Target, barstar: MKSLRIDVSDCKYVDDVYGRLLAILDAPEWHGHNLDALWDSITSDINGLLPPYCIEVVGYKDVPEPVSALLSRIKAVFEEAQKDENIRVQLRFG
Starting binder, a 78-residue minibinder: GSYRERAKELVEKYLGYAFPVSKYALEEYIDEVSDEEAEEVLEELKEIVKALGKDLRKARKLNRKLMRKVMRYLRRRR

Predicted structure:
Amino acid sequence: MKSLRIDVSDCKYVDDVYGRLLAILDAPEWHGHNLDALWDSITSDINGLLPPYCIEVVGYKDVPEPVSALLSRIKAVFEEAQKDENIRVQLRFG
Amino acid sequence: GSYRERAKELVEKYLGYAFPVSKYALEEYIDEVSDEEAEEVLEELKEIVKALGKDLRKARKLNRKLMRKVMRYLRRRR
Repeated sequence: MKSLRIDVSDCKYVDDVYGRLLAILDAPEWHGHNLDALWDSITSDINGLLPPYCIEVVGYKDVPEPVSALLSRIKAVFEEAQKDENIRVQLRFG
Repeated sequence: GSYRERAKELVEKYLGYAFPVSKYALEEYIDEVSDEEAEEVLEELKEIVKALGKDLRKARKLNRKLMRKVMRYLRRRR
């Protein structure tokens, strides 16, 4: 299983988080910065990073509230993909 | 129009909200495959669109099944 790490400690805005996540996923350039697009891409094998993988998020403890809230919602998207679609994609807080 | 044009019309008109990233891969696939495969994709898309109106979970499962072959093709053609 591939294991990758993103450091979000200097993220100030929600787009910073999407930028880092989509880069590590090797997402197509048309990928939007929203949760519906994220769910679609991680469940449809569209990104260059293919399952199985685990993404570890570090540096999340002191980020602005909008970033923290987004990280929680992103984690829930990955959890739903694992649970409801049995897709081997993990995202966890380090 | 052709199966290809009809398939692209379904993607453009109905899939953009639920599958905003898949939409573009589907359009590329439809443009590149044979007319016979485009007809098959059209029938698969009709089932996805029908499910989108009634059962999002079913629509997502159908789209995932279709996208497996789409992405297998798009990755190999290079």

Barstar is the natural protein inhibitor of the ribonuclease barnase. Structures and outcomes in this text all come from computation; nothing here has been measured at the bench.

The target's site combines a helical stretch, D36 to S44, with nearby loops that supply W30, D45, I46 and the segment from D84 to I87. It is rich in acidic residues, with apolar patches at W30, A37 and I46. The starting binder meets it with two helices. On helix 2 and the loop before it, F19, P20, V21 and S22 gather around target D40 and A37, while Y24 lies against W30. On helix 4, R57 forms a salt bridge with D84, R60 reaches W39 and E80, M67 and M71 cover I46, and R75 hydrogen-bonds to the loop backbone. This starting binder is the first reference.

The first design carries Y24R on helix 2 and K61E on helix 4. It comes out ahead in the prediction, by a plain margin, and becomes the reference. Y24 rests on target W30, and R24 still does. K61 has only a glancing contact with target E85, and E61 has no steady one. Elsewhere, binder R64 now touches S44 and D45, and M71 reaches W30, though R75 loses a hydrogen bond to the backbone of D45. Arginine can plausibly replace tyrosine here because its long side chain also covers an aromatic ring, but the contacts don't show which mutation helps.

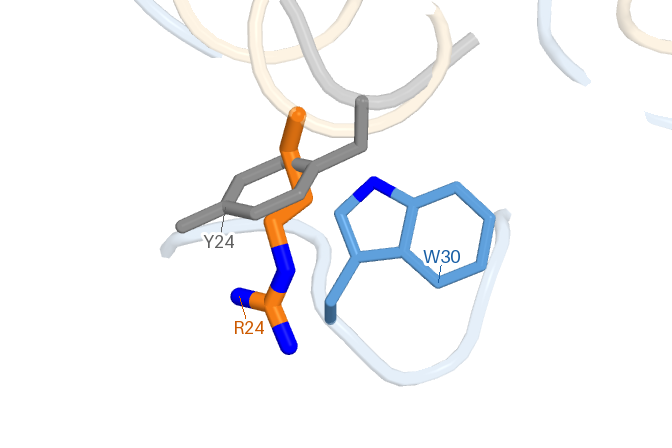
Y24R beside target W30, with the old side chain in gray, the new one in orange and the target residue in blue. Here and below, any dashes link polar atoms that lie close in one sampled model; only those that persist from model to model count as bonds in the text.

The next design combines S22V on helix 2 with M67L and M71W on helix 4. Predicted binding is greatly reduced, so the reference stays. In the reference, S22 hydrogen-bonds to target D40 through both its backbone and its side chain, M67 lies against S44 and I46, and M71 against W30 and I46. The model finds no reliable bound arrangement for the variant, so its new contacts can't be read. One likely factor is that valine's apolar side chain cannot replace serine's hydrogen bond to D40.

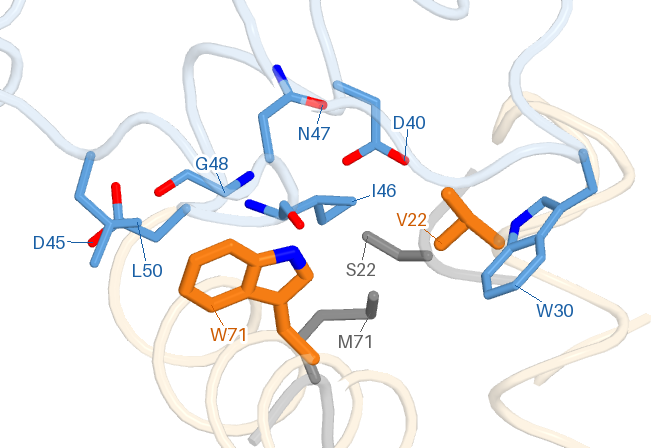
S22V and M71W placed on the reference's pose, near target W30, D40 and I46.

Next come Y17G in the loop before helix 2, V21A on helix 2 and L45I on helix 3. This combination is favored by the calculation, again by a plain margin, and all three mutations are carried forward. Neither Y17 nor L45 has a steady target contact, before or after. V21 touches H31, A37 and I46; the smaller A21 touches A37 and D40, and the backbone hydrogen bond to D40 survives. Binder A25 also gains contact with W30, while L74 loses its own. Perhaps the smaller side chain lets this part of the helix sit more comfortably against the target, but the three mutations are not separated.

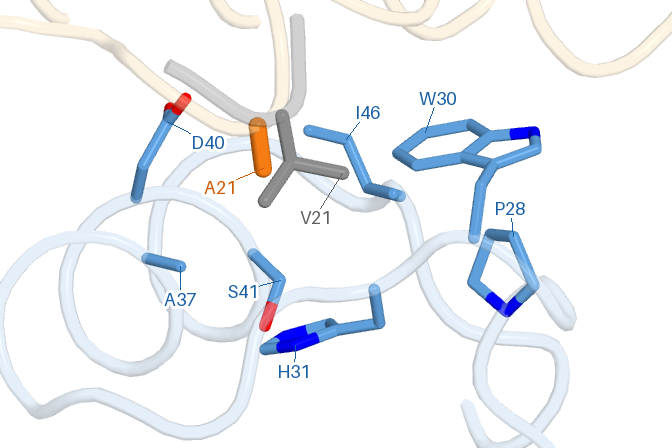
V21A near target W30, H31, A37, D40 and I46.

F19H and A21L are then tried together, in the loop and at the start of helix 2. The pair is predicted to be strongly harmful, and the reference is kept. F19 lies against target D40; A21 sits on A37 and D40 and holds its backbone hydrogen bond to D40. No trustworthy complex is predicted with H19 and L21. Leucine's extra bulk may be hard to fit where alanine sits close to the target.

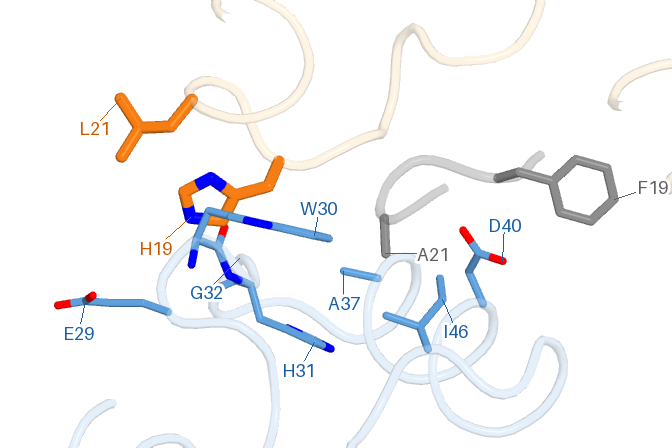
F19H and A21L placed on the reference's pose, near target W30, A37 and D40.

The following design has R24V on helix 2, with N63L and R64N on helix 4. It falls far behind in the prediction and is set aside. R24 covers target W30, and N63 hydrogen-bonds to D40 and S44. R64 does more: it touches T43, S44 and D45, forms a salt bridge with D45 and hydrogen-bonds to the backbone of N86. The variant has no dependable pose. A plausible cost is the salt bridge, since asparagine carries no charge to offer D45.

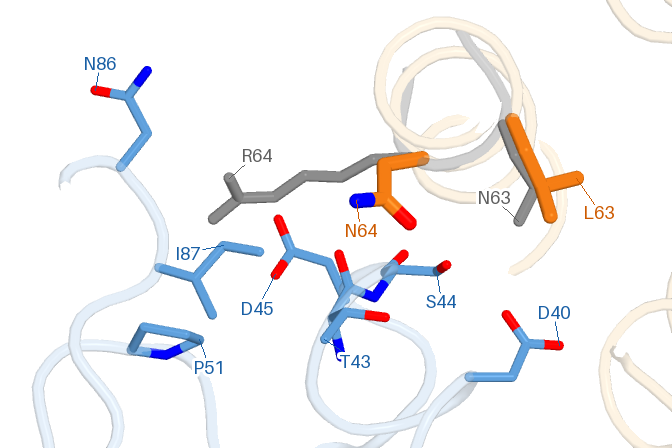
N63L and R64N placed on the reference's pose, near target D40, S44, D45 and N86.

F19K, R57E and M67I form the next set, one in the loop and two on helix 4. The calculation disfavors it heavily, and the reference stands. F19 rests on target D40, R57 pairs with D84, and M67 lies against S44 and I46. With the changes, the predicted docking is no longer dependable. R57E probably contributes, because it puts a negative charge where a positive one had met the negative D84.

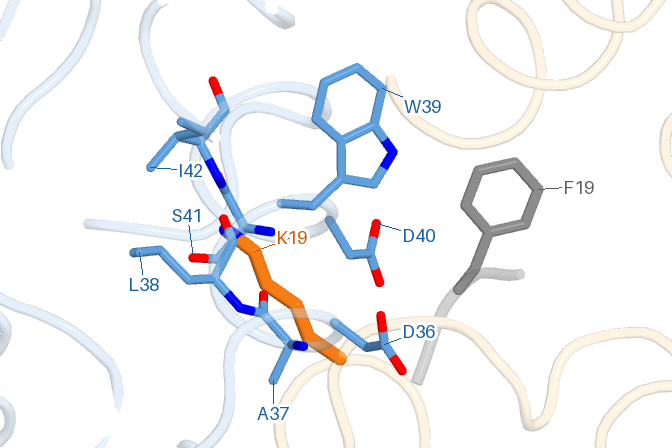
F19K placed on the reference's pose, near target D36, W39 and D40.

Another design joins R24K on helix 2 to R57W and R75Q on helix 4. Predicted binding drops sharply, and none of the three is kept. R24 lies on target W30, R57 forms the salt bridge with D84, and the side chain of R75 hydrogen-bonds to the backbone of I46. The variant's own contacts remain unknown for want of a reliable pose. Tryptophan is neutral, so losing the charge pairing with D84 is one reasonable explanation.

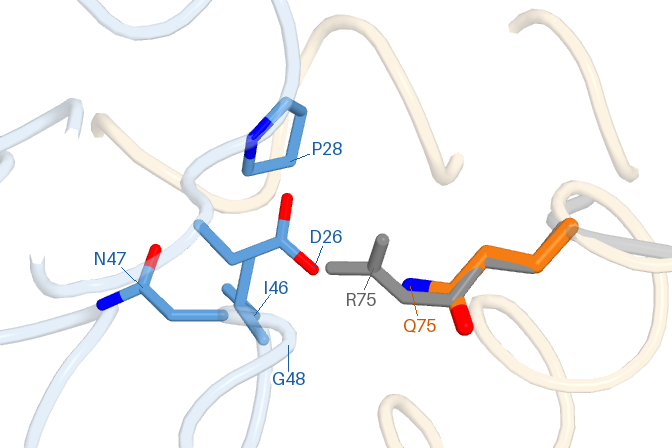
R75Q placed on the reference's pose, near target I46, N47 and G48.

F19H returns, now with R68N on helix 4. This pair is predicted to be very harmful, and the reference is unchanged. F19 contacts target D40, while R68 forms a salt bridge with D45. The model cannot place the altered binder with any certainty. Asparagine may fail at position 68 because it has no positive charge to set against D45.

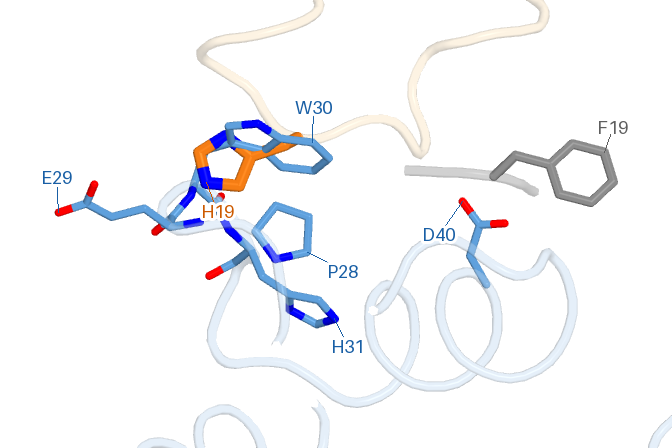
F19H placed on the reference's pose, near target W30, H31 and D40.

A25D on helix 2 is paired with R64E on helix 4. The design comes out far behind in the prediction and is not adopted. A25 touches target W30, and R64 links T43, S44, D45 and the backbone of N86. What replaces those contacts is unclear, as the bound pose is unreliable. Glutamate at 64 would likely be repelled by D45, where arginine was attracted.

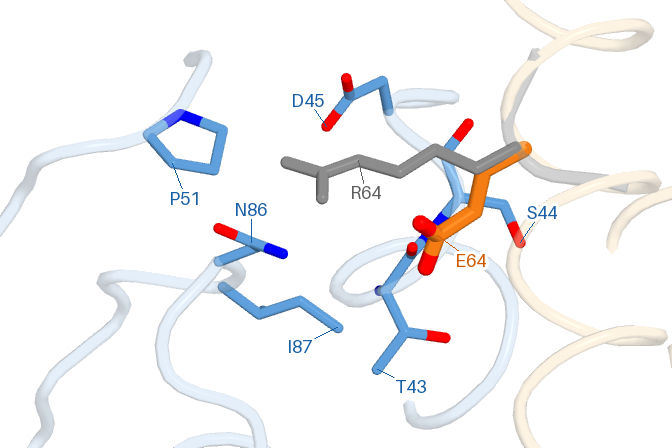
R64E placed on the reference's pose, near target T43, S44, D45 and N86.

R60K and R75S both fall on helix 4. Together they are strongly disfavored by the calculation, so both arginines stay. R60 lies against target W39, T43 and I87 and forms a salt bridge with D84; R75 hydrogen-bonds to the backbone of I46. No confident complex emerges for the pair. Lysine keeps the charge at 60, so charge alone doesn't explain the result; serine at 75 is probably too short to reach as arginine does.

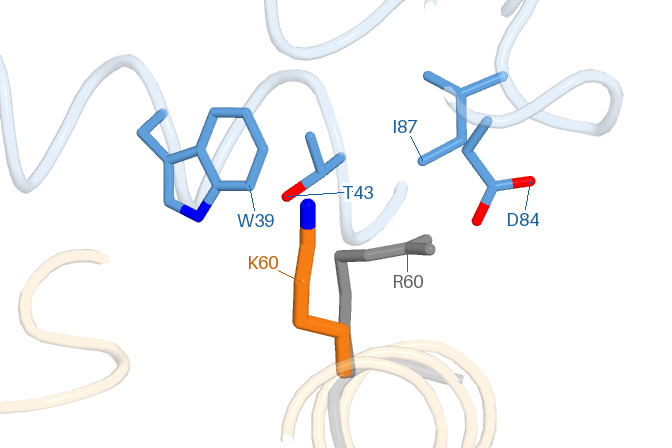
R60K placed on the reference's pose, near target W39, T43, D84 and I87.

F19R in the loop comes with E28L on helix 2. Predicted binding is much reduced, and the reference holds. F19 rests on target D40, and E28 has only a marginal contact with W30. The prediction gives no firm docking for the variant. Arginine's charge could in principle suit D40, so the outcome hints that phenylalanine's apolar ring matters more at 19, though E28L may share the blame.

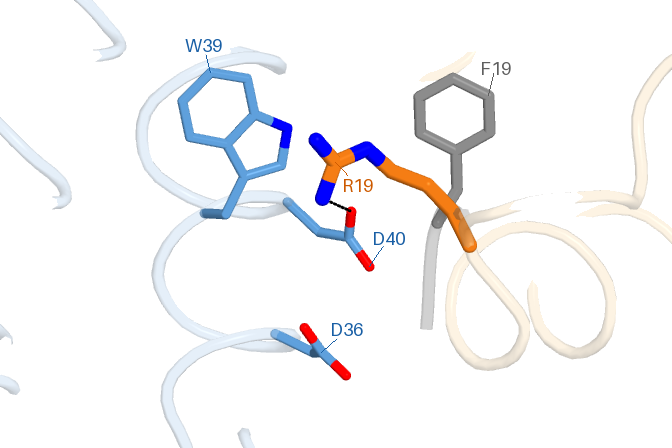
F19R near target D36, W39 and D40.

A21S on helix 2 is combined with R64L on helix 4. The combination is predicted to be severely harmful and goes no further. A21 sits on target A37 and D40, with its backbone bonded to D40; R64 serves T43, S44, D45 and N86. The altered pair has no secure pose. Serine is only slightly larger than alanine, so the likelier loss is at 64, where leucine cannot form a salt bridge with D45.

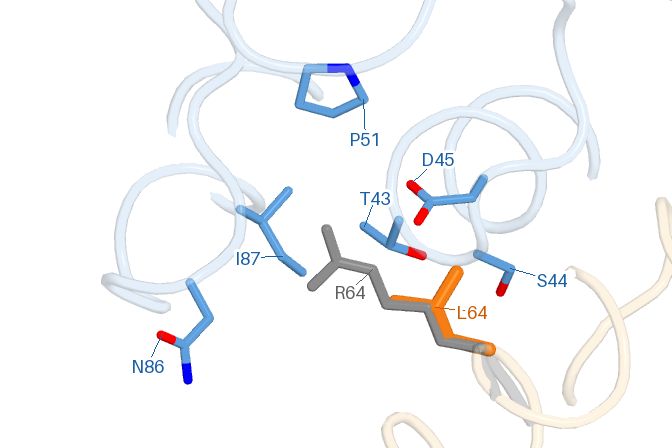
R64L placed on the reference's pose, near target T43, S44, D45 and N86.

P20Y and A21N change neighbors on helix 2, and R75H changes helix 4. The set lands far behind in the prediction, leaving the reference in place. P20 touches target D36 and A37, A21 touches A37 and D40, and R75 hydrogen-bonds to the backbone of I46. Again the model gives no bound form worth interpreting. Two larger side chains may crowd the surface around A37.

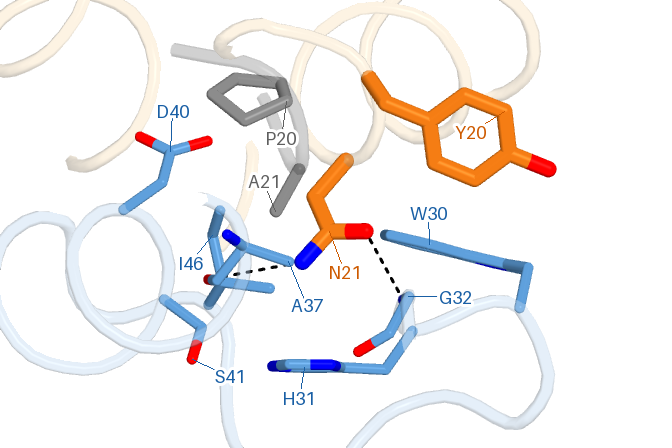
P20Y and A21N near target W30, A37, D40 and I46.

F19H appears once more, this time with A21P. The calculation disfavors the pair by a wide margin, and it is dropped. F19 and A21 both lie against target D40, and A21 also contacts A37 and bonds to D40 through its backbone. The model cannot settle how the variant would bind. Histidine is more polar than phenylalanine and may be a poorer cover at 19, although proline's stiff backbone could matter as well.

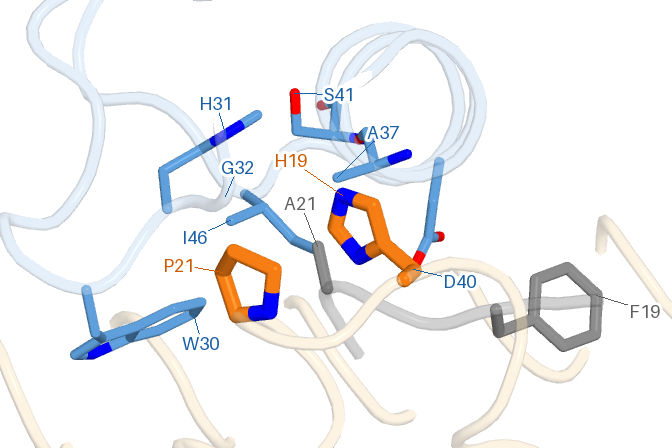
F19H and A21P placed on the reference's pose, near target W30, A37 and D40.

R24L on helix 2 is joined by R60Q on helix 4. Predicted binding is badly reduced, and both arginines remain. R24 covers target W30; R60 touches W39, T43 and I87 and pairs with D84. The variant's docking is too uncertain to show new contacts. Glutamine is polar but neutral, so it probably gives up the attraction to D84.

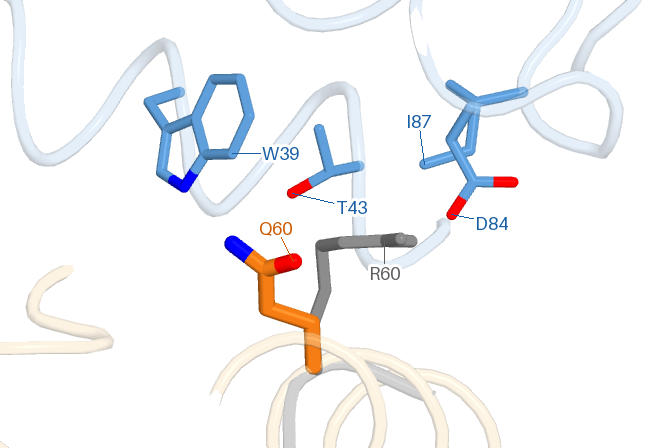
R60Q placed on the reference's pose, near target W39, T43, D84 and I87.

R68K and M71F sit near each other on helix 4. As a pair they are predicted to be highly detrimental, and neither enters the reference. R68 forms a salt bridge with target D45, and M71 lies against W30 and I46. The model loses its grip on the complex. Lysine keeps the charge and phenylalanine stays apolar, so the contacts don't explain so large a drop.

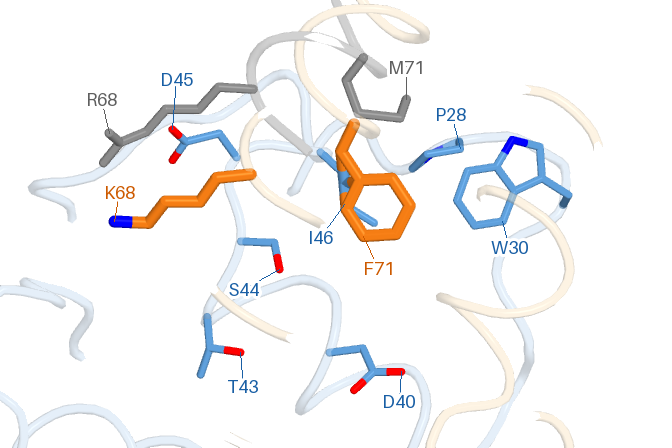
R68K and M71F near target W30, D45 and I46.

A21D and E28Q on helix 2 are tested with M71Y on helix 4. The design trails the reference by a large margin in the prediction and is rejected. A21 contacts target A37 and D40, E28 only brushes W30, and M71 covers W30 and I46. No stable answer appears for the new interface. Aspartate at 21 probably suffers from sitting close to D40, which has the same negative charge.

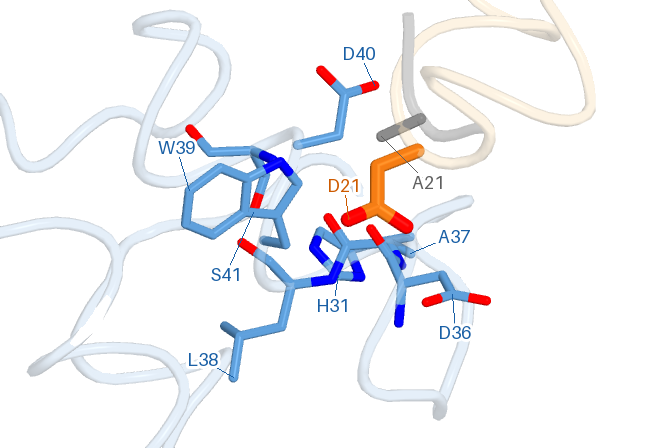
A21D placed on the reference's pose, near target A37, W39 and D40.

S22V on helix 2 is paired with R57Y on helix 4. Together they are heavily disfavored by the calculation, and the reference is retained. S22 hydrogen-bonds to target D40 through backbone and side chain, and R57 forms a salt bridge with D84. The variant has no credible predicted pose. Both replacements give up a polar or charged partner for an acidic target residue, which is a likely reason for the loss.

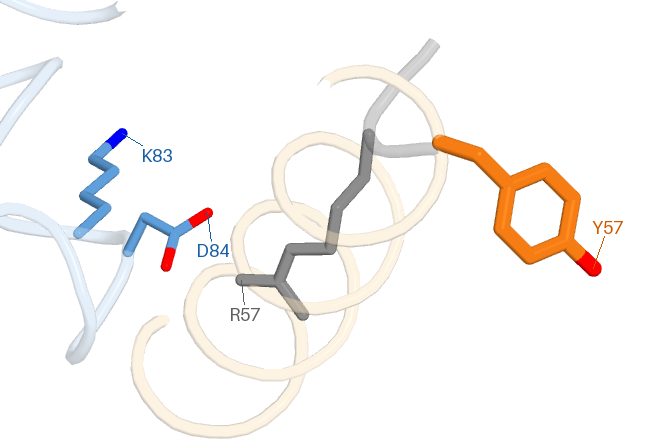
R57Y placed on the reference's pose, near target K83 and D84.

The overall best is therefore the reference that carries Y24R, K61E, Y17G, V21A and L45I. It ranks far better than the starting binder, and its interface is confidently predicted.

Best design: GSYRERAKELVEKYLGGAFPASKRALEEYIDEVSDEEAEEVLEEIKEIVKALGKDLRKARELNRKLMRKVMRYLRRRR

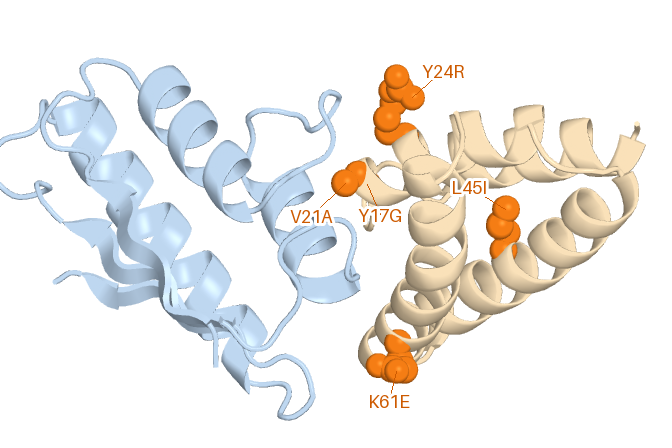
The whole complex, with the target in pale blue, the binder in pale orange and the side chains that differ from the start shown as orange spheres.

What does this target want from a binder? The predictions favor positive charge along helix 4, facing the target's acidic residues: R57 and R60 for D84, R64 and R68 for D45. Neutral or negative replacements at these positions all accompany large predicted losses. Lysine does too at 60 and 68, so arginine looks the safer choice. R75 is best kept for its hydrogen bond to the loop backbone, and N63 for its bonds to D40 and S44.

Around D40 and A37, the predictions favor an apolar aromatic at 19, proline at 20, a small apolar residue at 21 and serine at 22. Alanine at 21 belongs to the best design, and valine is workable in the earlier ones; larger, polar, acidic or proline substitutes all appear in failing sets. Over W30 and I46, methionine at 67 and 71 is favored over the branched or aromatic residues tried. At 24, arginine and tyrosine both give workable designs, while valine, leucine and lysine appear only in failures. A25 should stay small and uncharged.

The main things to avoid are acidic side chains facing D40, D45 or D84, and added bulk where helix 2 lies close to the target. These lessons keep some doubt, because every design changes at least two residues at once and no single mutation is tested alone.